The binder covers a surface of YjbR, a protein from Pseudonocardiaceae, where a helix, several strands and their neighboring loops present both hydrophobic and polar side chains.

Target sequence: MNEITNGLQALVARDFQFAHPRDADGGLVAVVGIRVHRGVFDIVQLFSEHEADAARIPGDEPDVLFPSKVLWRTTGPAHEVIAELLALSEPAPDLGAQPTGCWLPTHAGRSTWLAATA

Starting nanobody: QLQLQESGPGLVKPSETLSLTCTVSGGSVSELFVLWGWIRQPPGKGLEWIGHIFSNNLTFYEPSLENRVTISVDTSKNQFSLKLSSVTAADTAVYYCAREDFSTGEEHRGQGTLVTVSS

Modelled complex:
């Protein structure tokens, strides 16, 4: 059984949206998943089976890939990072404004908008 | 020794669904951190990316085609497929299946198959 594939299916079921940014030479940088939920961004970056990063950041951060504040973070093998992200509890309710999405750099100076799900 | 071979009908009527299969030999469609994808080349035009599937689970589609395209994997047959619905003459092209290595961007492409949309 492939734990990474099962974990990705679970992230999709939790309304994570995915993109694969590329560097200037056209190489893939990562598969990036983002969920915009209750005033936070939950972010996962998969670089290989053995290298992944996940974080929760405040929804008012202007740059989701280089945040100034981090509420939670983990790094490690992809299957462990995904499992820790899936185990993360929902944030406390935020009565303030919630973000509608975030920009993700993709290819050669281009960006794509990843919208918040309902 | 990795080989990709497209197969499917070469003629599709307008408004119908174009359906192609890519058979993989010398490798596995279940290989992790690989993109399995479809590309096309309309007559007299450059290559157009259609979409990829990553790790048998995550699909990525060209935004202009997103509402009409489905890419899927059949691990029991070591194949992946393309379905493009509601076709028009603009969908006439040579269709290629491809494997892209996630870390290097190296691409291996099939020979291509011409699909003509015509009544």
């Amino acid at each position: 059984m492939n734990e990474i594939t099962n974990g990705l299916q679970a992230l999709v079921a939790r309304d994570f949206q995915f993109a694969h940014p590329r560097d200037a030479d056209g190489g893939l940088v990562a598969v990036v998943g983002i969920r915009v939920h209750r005033g936070v961004f939950d972010i996962v970056q998969l670089f290989s089976e053995h290298e992944a990063d996940a974080a929760r950041i405040p929804g008012d951060e202007p740059d989701v890939l280089f945040p100034s504040k981090v509420l939670w973070r983990t790094t490690g093998p992809a299957h462990e990072v995904i499992a820790e992200l899936l185990a993360l509890s929902e944030p406390a309710p935020d009565l303030g404004a919630q973000p509608t999405g975030c920009w993700l750099p993709t290819h050669a100076g281009r960006s794509t908008w990843l919208a918040a799900t309902a | 020794q990795l080989q990709l071979q497209e197969s499917g009908p070469g003629l599709v009527k307008p408004s119908e669904t174009l359906s192609l299969t890519c058979t993989v030999s010398g490798g596995s469609v279940s290989e992790l951190f690989v993109l399995w994808g479809w590309i096309r080349q309309p007559p007299g035009k450059g290559l157009e990316w259609i979409g990829h599937i990553f790790s048998n689970n995550l699909t990525f589609y060209e935004p202009s085609l997103e509402n009409r395209v489905t890419i899927s994997v059949d691990t029991s047959k070591n194949q992946f497929s393309l379905k493009l619905s509601s076709v028009t003459a603009a969908d006439t092209a040579v269709y290629y299946c491809a494997r892209e290595d996630f870390s290097t961007g190296e691409e291996h492409r099939g020979q291509g198959t011409l699909v003509t949309v015509s009544s």

All structures here are modelled, and every effect on binding is calculated from them rather than measured. Each variant is made from the template, the best design so far, and compared with it. Numbering is sequential along each chain. Mutated residues belong to the binder, and the partners they touch belong to the target.

## Variant 1

Problem: Leu35 in CDR1 rests against the target's Leu28. What does L35W do?

Solution: It is predicted to be deleterious. No reliable binding pose emerges, but tryptophan may be too bulky here.

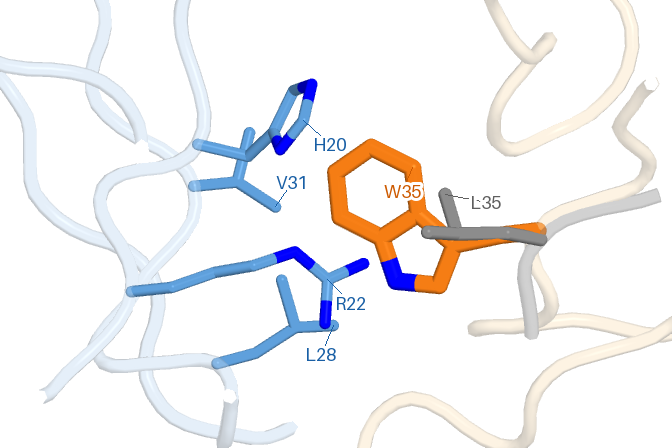
L35W, with the old side chain gray, the new one orange, and target His20, Arg22, Leu28 and Val31 blue. The close-ups each come from a single predicted structure, whose polar contacts are dashed; the discussion ignores those that don't recur across predictions.

## Variant 2

Problem: In CDR2, Phe54 touches Leu8 and Val31, and Asn57 touches Gln9. How does F54S/N57L fare?

Solution: The calculation disfavors it and cannot place it confidently. Removing a ring from hydrophobic partners is a plausible cause, though neither mutation is tested alone.

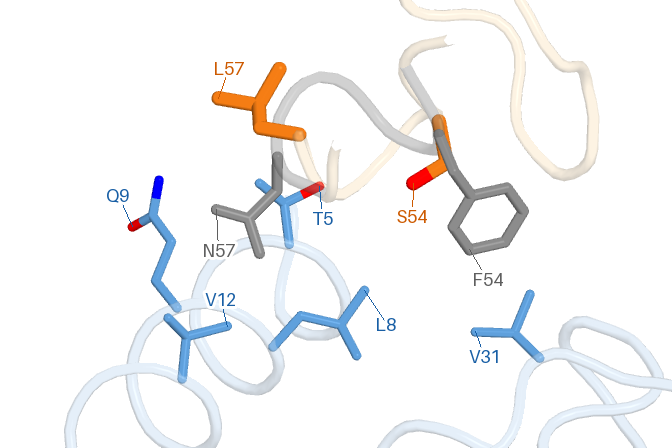
F54S/N57L, overlaid on the template's pose, near target Leu8, Gln9 and Val31.

## Variant 3

Problem: Leu35 meets Leu28, CDR2's Leu58 meets Leu8 and Phe18, and CDR3's Phe102 meets Leu28, Ala30, Val31 and Phe47. What follows from L35V/L58W/F102W?

Solution: The combination is expected to hurt. Its pose is uncertain, though the tryptophans might crowd the interface.

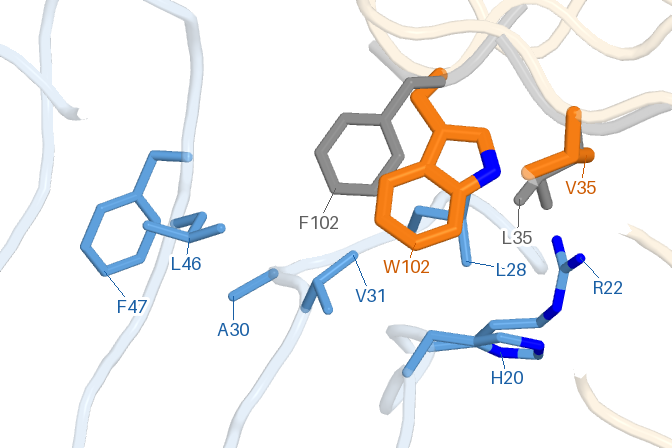
F102W and L35V, overlaid on the template's pose, near target Leu28, Val31 and Phe47.

## Variant 4

Problem: Ser55 in CDR2 makes a backbone hydrogen bond with Thr5, while Phe102 covers Leu28, Ala30, Val31 and Phe47. What about S55N/F102L?

Solution: It is strongly favored by the calculation and becomes the template. Asn55 lies against Leu8 in place of that bond, and Leu102 keeps the ring's partners. Binder Phe33 gains Ile4 and Ala78, and binder Trp49 gains His20, while binder Leu32 and Asn57 loosen from Glu49 and Gln9. The nanobody may settle more comfortably, through either mutation or both.

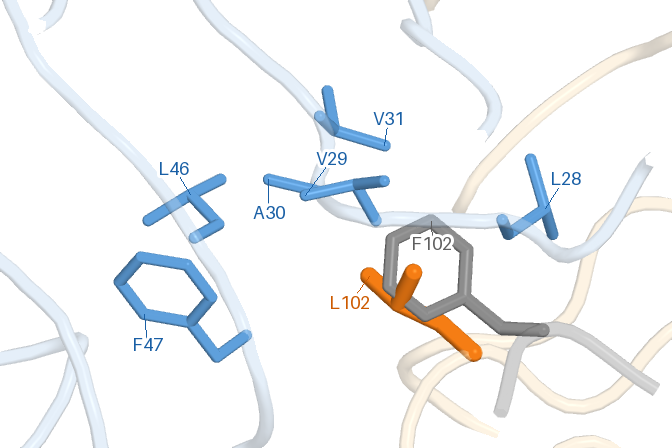
F102L among target Leu28, Ala30, Val31 and Phe47.

## Variant 5

Problem: CDR1's Leu32 grazes Asn2, Ile4, Thr5 and Glu49, CDR2's His52 brushes His20 and Arg22, and Phe54 contacts Leu8 and Val31. How does L32Y/H52W/F54M compare?

Solution: It is computed to be highly unfavorable. Without a dependable pose, crowding by the larger rings and loss of Phe54 are only possible explanations.

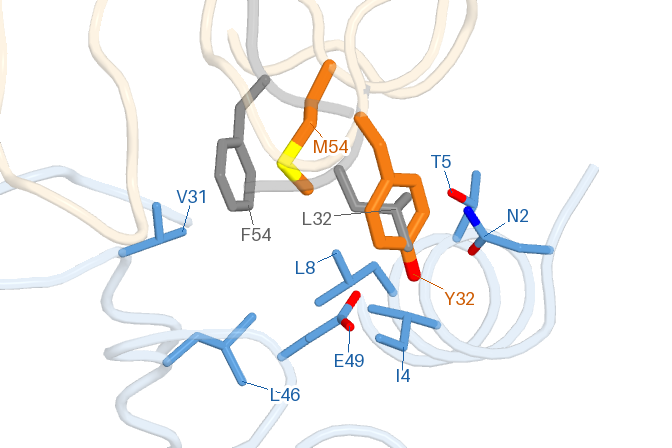
L32Y and F54M near target Asn2, Leu8, Val31 and Glu49.

## Variant 6

Problem: Ser103 in CDR3 sits against Ser48 on a target strand. What does S103G do?

Solution: It is predicted to destabilize the complex. Gly103 only skims Phe47 and Ser48, although binder Asn57 regains Gln9. Glycine probably sacrifices useful packing and may make the loop more flexible.

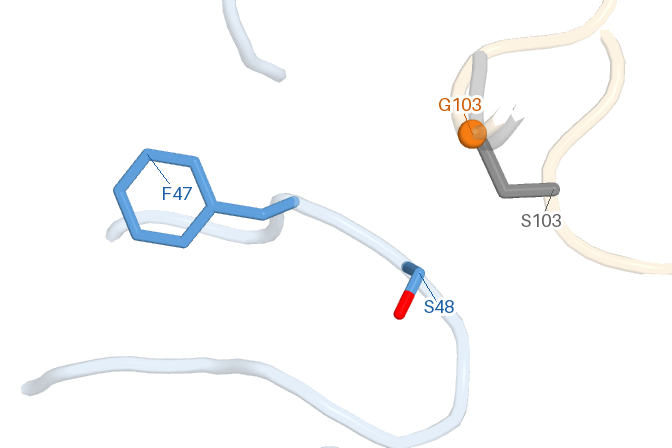
S103G beside target Phe47 and Ser48.

## Variant 7

Problem: Asn57 lightly touches Thr5, Leu8, Gln9 and Val12 along the target helix. How does N57V fare?

Solution: It is predicted to be beneficial and is carried forward. Val57 nestles against Leu8 and Gln9, and binder Phe33 picks up Phe47. A compact hydrophobic group seems to suit this helix face better than an amide.

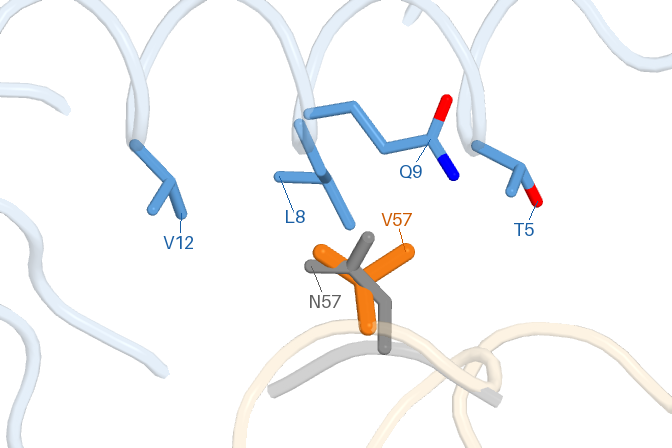
N57V facing target Thr5, Leu8, Gln9 and Val12.

## Variant 8

Problem: CDR1's Phe33 spans Ile4, Leu46 through Glu49, and Ala78. Leu58 touches Phe18, and Leu102 covers the patch around Val31. What results from F33Y/L58V/L102H?

Solution: It is expected to hurt considerably. Tyr33 hydrogen-bonds to the Ser48 backbone but loses Leu46, Phe47 and Ala78. Val58 and His102 retain their partners, while binder Leu35, Glu100 and Ser103 lose contacts. Polar groups on hydrophobic surfaces may cost more than the new bond repays.

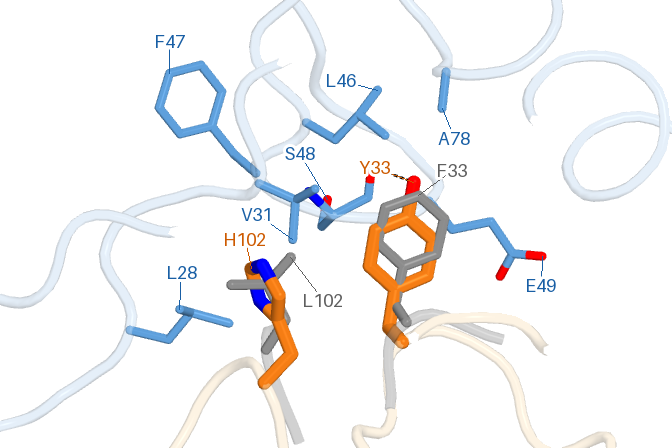
F33Y and L102H near target Leu28, Val31, Phe47 and Ser48.

## Variant 9

Problem: In CDR1, Phe33 holds those same broad contacts, Val34 has no lasting partner, and Leu35 touches His20 and Leu28. What does F33L/V34I/L35F do?

Solution: It is computed to be favorable and becomes the template. Leu33 keeps only Ser48 and Glu49, Ile34 remains unengaged, and Phe35 adds Val31. Binder Asn55 now hydrogen-bonds to Thr5, and binder Leu102 reaches Leu46. Phe35 may fill space that leucine leaves open without tryptophan's bulk, but its contribution is not isolated.

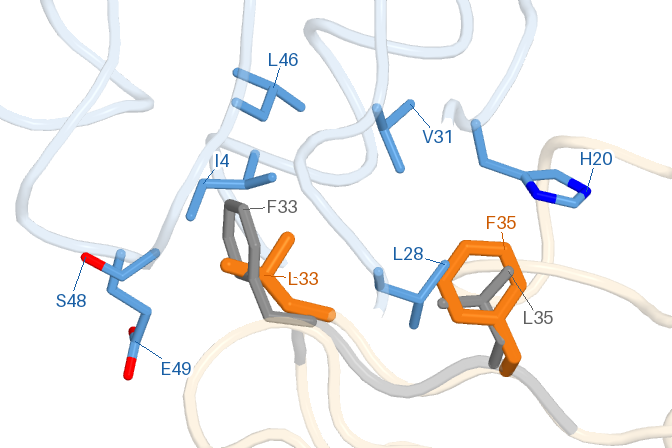
F33L and L35F near target His20, Leu28, Val31 and Ser48.

## Variant 10

Problem: Asn55 bonds to Thr5 and touches Leu8, while Leu102 covers Leu28, Ala30, Val31, Leu46 and Phe47. How does N55F/L102F compare?

Solution: The calculation strongly disfavors it. Phe55 contacts Ile4 and Leu8 without the hydrogen bond, and Phe102 adds Val29. Binder Leu32 and Ser103 lose Asn2 and Ser48, suggesting that the rings displace other parts of the interface.

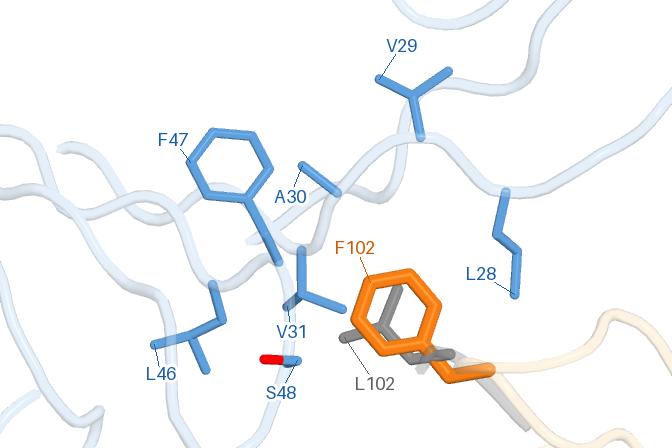
L102F among target Leu28, Val29, Val31 and Phe47.

## Variant 11

Problem: Leu32 touches Asn2, Phe35 meets His20, Leu28 and Val31, and Val57 meets Thr5, Leu8 and Gln9. What about L32R/F35H/V57Y?

Solution: It is predicted to be highly deleterious. No convincing pose is found, so added polarity at 35 or bulk at 57 remains a guess at the cause.

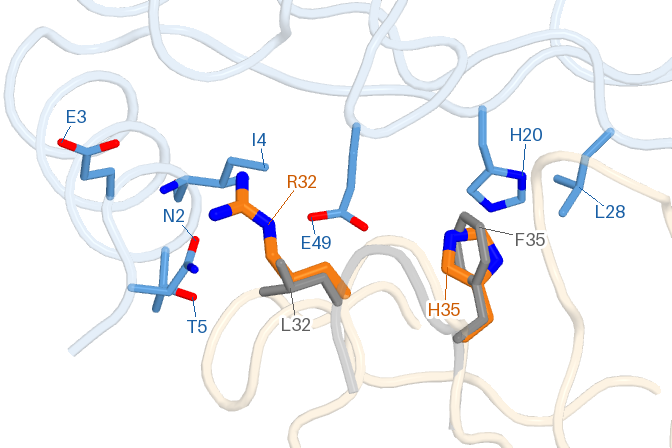
F35H and L32R, overlaid on the template's pose, near target Asn2, His20 and Leu28.

## Variant 12

Problem: CDR2's Phe60 lies across Phe18, Ala19 and His20. CDR3's Glu100 forms a salt bridge with Arg22 and touches Leu28. What follows from F60L/E100I?

Solution: It is predicted to destabilize the complex greatly. Leu60 retains only His20, Ile100 only Leu28, and binder Leu102 loses Leu28 and Val31. Reduced strand coverage and the missing charge pair could both contribute.

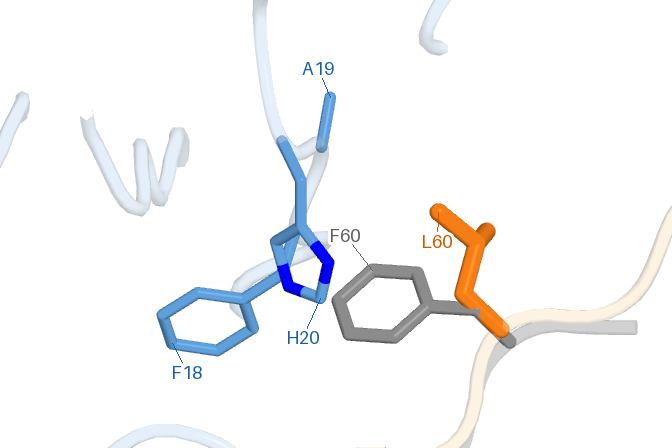
F60L beside target Phe18, Ala19 and His20.

## Variant 13

Problem: Leu33 contacts Ser48 and Glu49, and Leu58 contacts Phe18. What does L33F/L58I do?

Solution: It is predicted to be neutral, so the template stays. Phe33 recovers its broad contacts, Ile58 keeps Phe18, and binder Trp49 gains His20, but binder Leu102 loses Val31 and Leu46. The gains and losses may cancel.

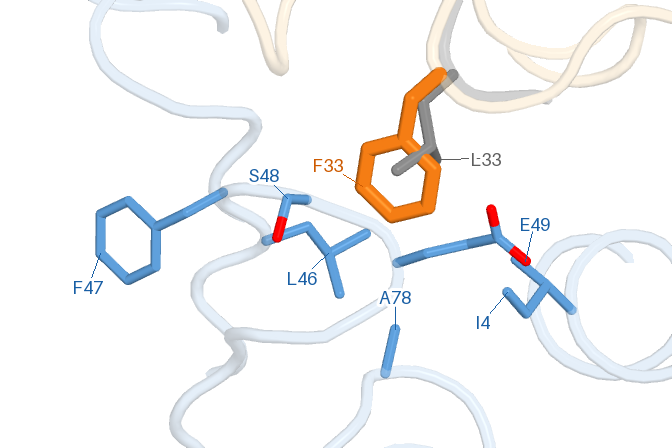
L33F near target Ile4, Leu46, Phe47 and Ala78.

## Variant 14

Problem: Phe35 touches His20, Leu28 and Val31, Asn55 engages Thr5 and Leu8, and Ser103 meets Ser48. How does F35L/N55M/S103V fare?

Solution: It is computed to be very unfavorable. Leu35 loses Val31, Met55 touches Ile4 and Thr5 without hydrogen bonding, and Val103 keeps Ser48. Binder His52 also loses packing against His20. These losses apparently outweigh new contacts with target Leu46.

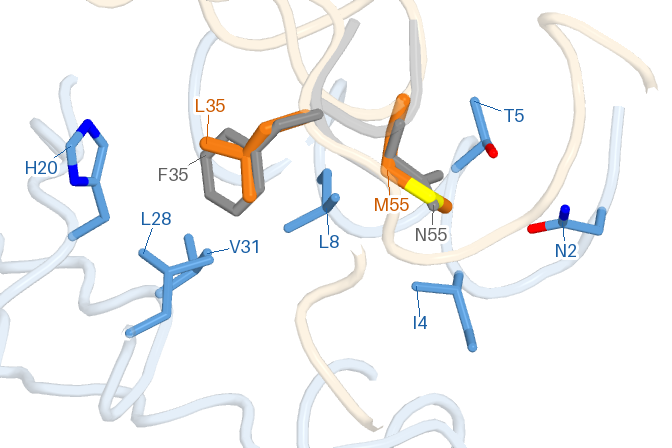
N55M and F35L near target Thr5, Leu8, His20 and Val31.

## Variant 15

Problem: Phe54 contacts Leu8 and Val31, Val57 lies along the helix, and Glu100 pairs with Arg22. What results from F54D/V57K/E100F?

Solution: It is expected to hurt badly, and its placement is unresolved. Putting charges beside hydrophobic residues while removing Arg22's partner is a likely explanation.

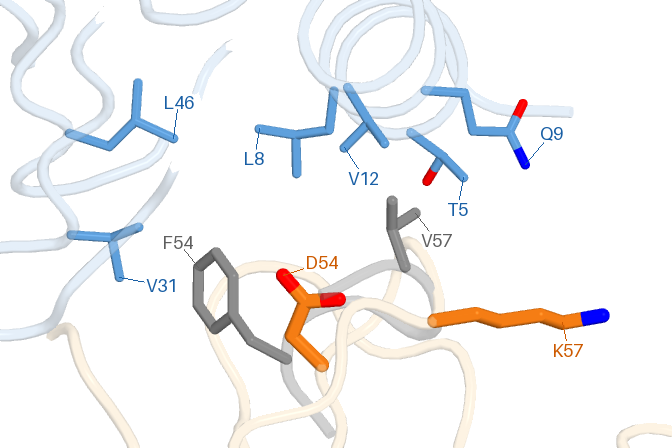
V57K and F54D, overlaid on the template's pose, near target Leu8, Gln9 and Val31.

## Variant 16

Problem: Leu32 rests against Asn2, and Leu58 against Phe18. How does L32N/L58F compare?

Solution: It is strongly disfavored by the calculation. Asn32 hydrogen-bonds to Asn2 and Glu49 and touches Ile4, while Phe58 keeps Phe18. These contacts do not explain the result.

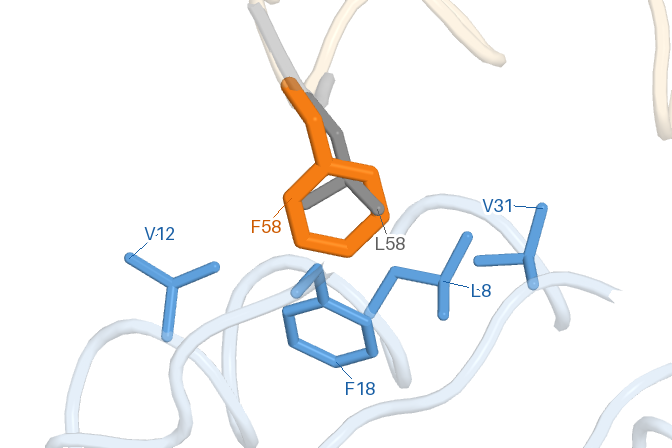
L58F near target Leu8, Val12, Phe18 and Val31.

## What the predictions favor

The best design is variant 9, which carries F33L/V34I/L35F/S55N/N57V/F102L. Its interface is confidently modelled, and it is predicted to bind far better than the start.

Final sequence: QLQLQESGPGLVKPSETLSLTCTVSGGSVSELLIFWGWIRQPPGKGLEWIGHIFNNVLTFYEPSLENRVTISVDTSKNQFSLKLSSVTAADTAVYYCAREDLSTGEEHRGQGTLVTVSS

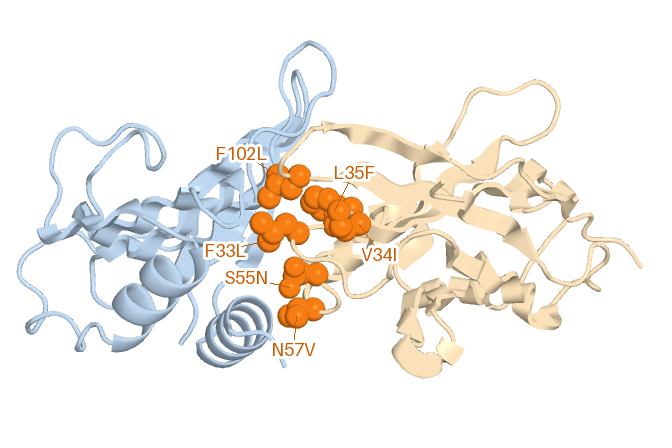
The final complex, with the target pale blue, the binder pale orange, and side chains that differ from the start as orange spheres.

The predictions favor hydrophobic side chains of well-matched size: binder Phe35 and Leu102 over target Leu28 and Val31, Phe54 and Val57 against the helix at Leu8, and Leu58 and Phe60 over Phe18. Around these, the preferred design hydrogen-bonds binder Asn55 to Thr5 and His52 to His20, pairs Glu100 with Arg22, and keeps Ser103 against Ser48. Binder position 33 appears to accept leucine or phenylalanine.

The calculations argue against tryptophan at 35 and glycine at 103. Less certainly, since the mutations come in groups, they discourage polar or charged replacements on the hydrophobic patches, aromatic rings at 58 or 102, and loss of the Thr5 hydrogen bond or Arg22 salt bridge.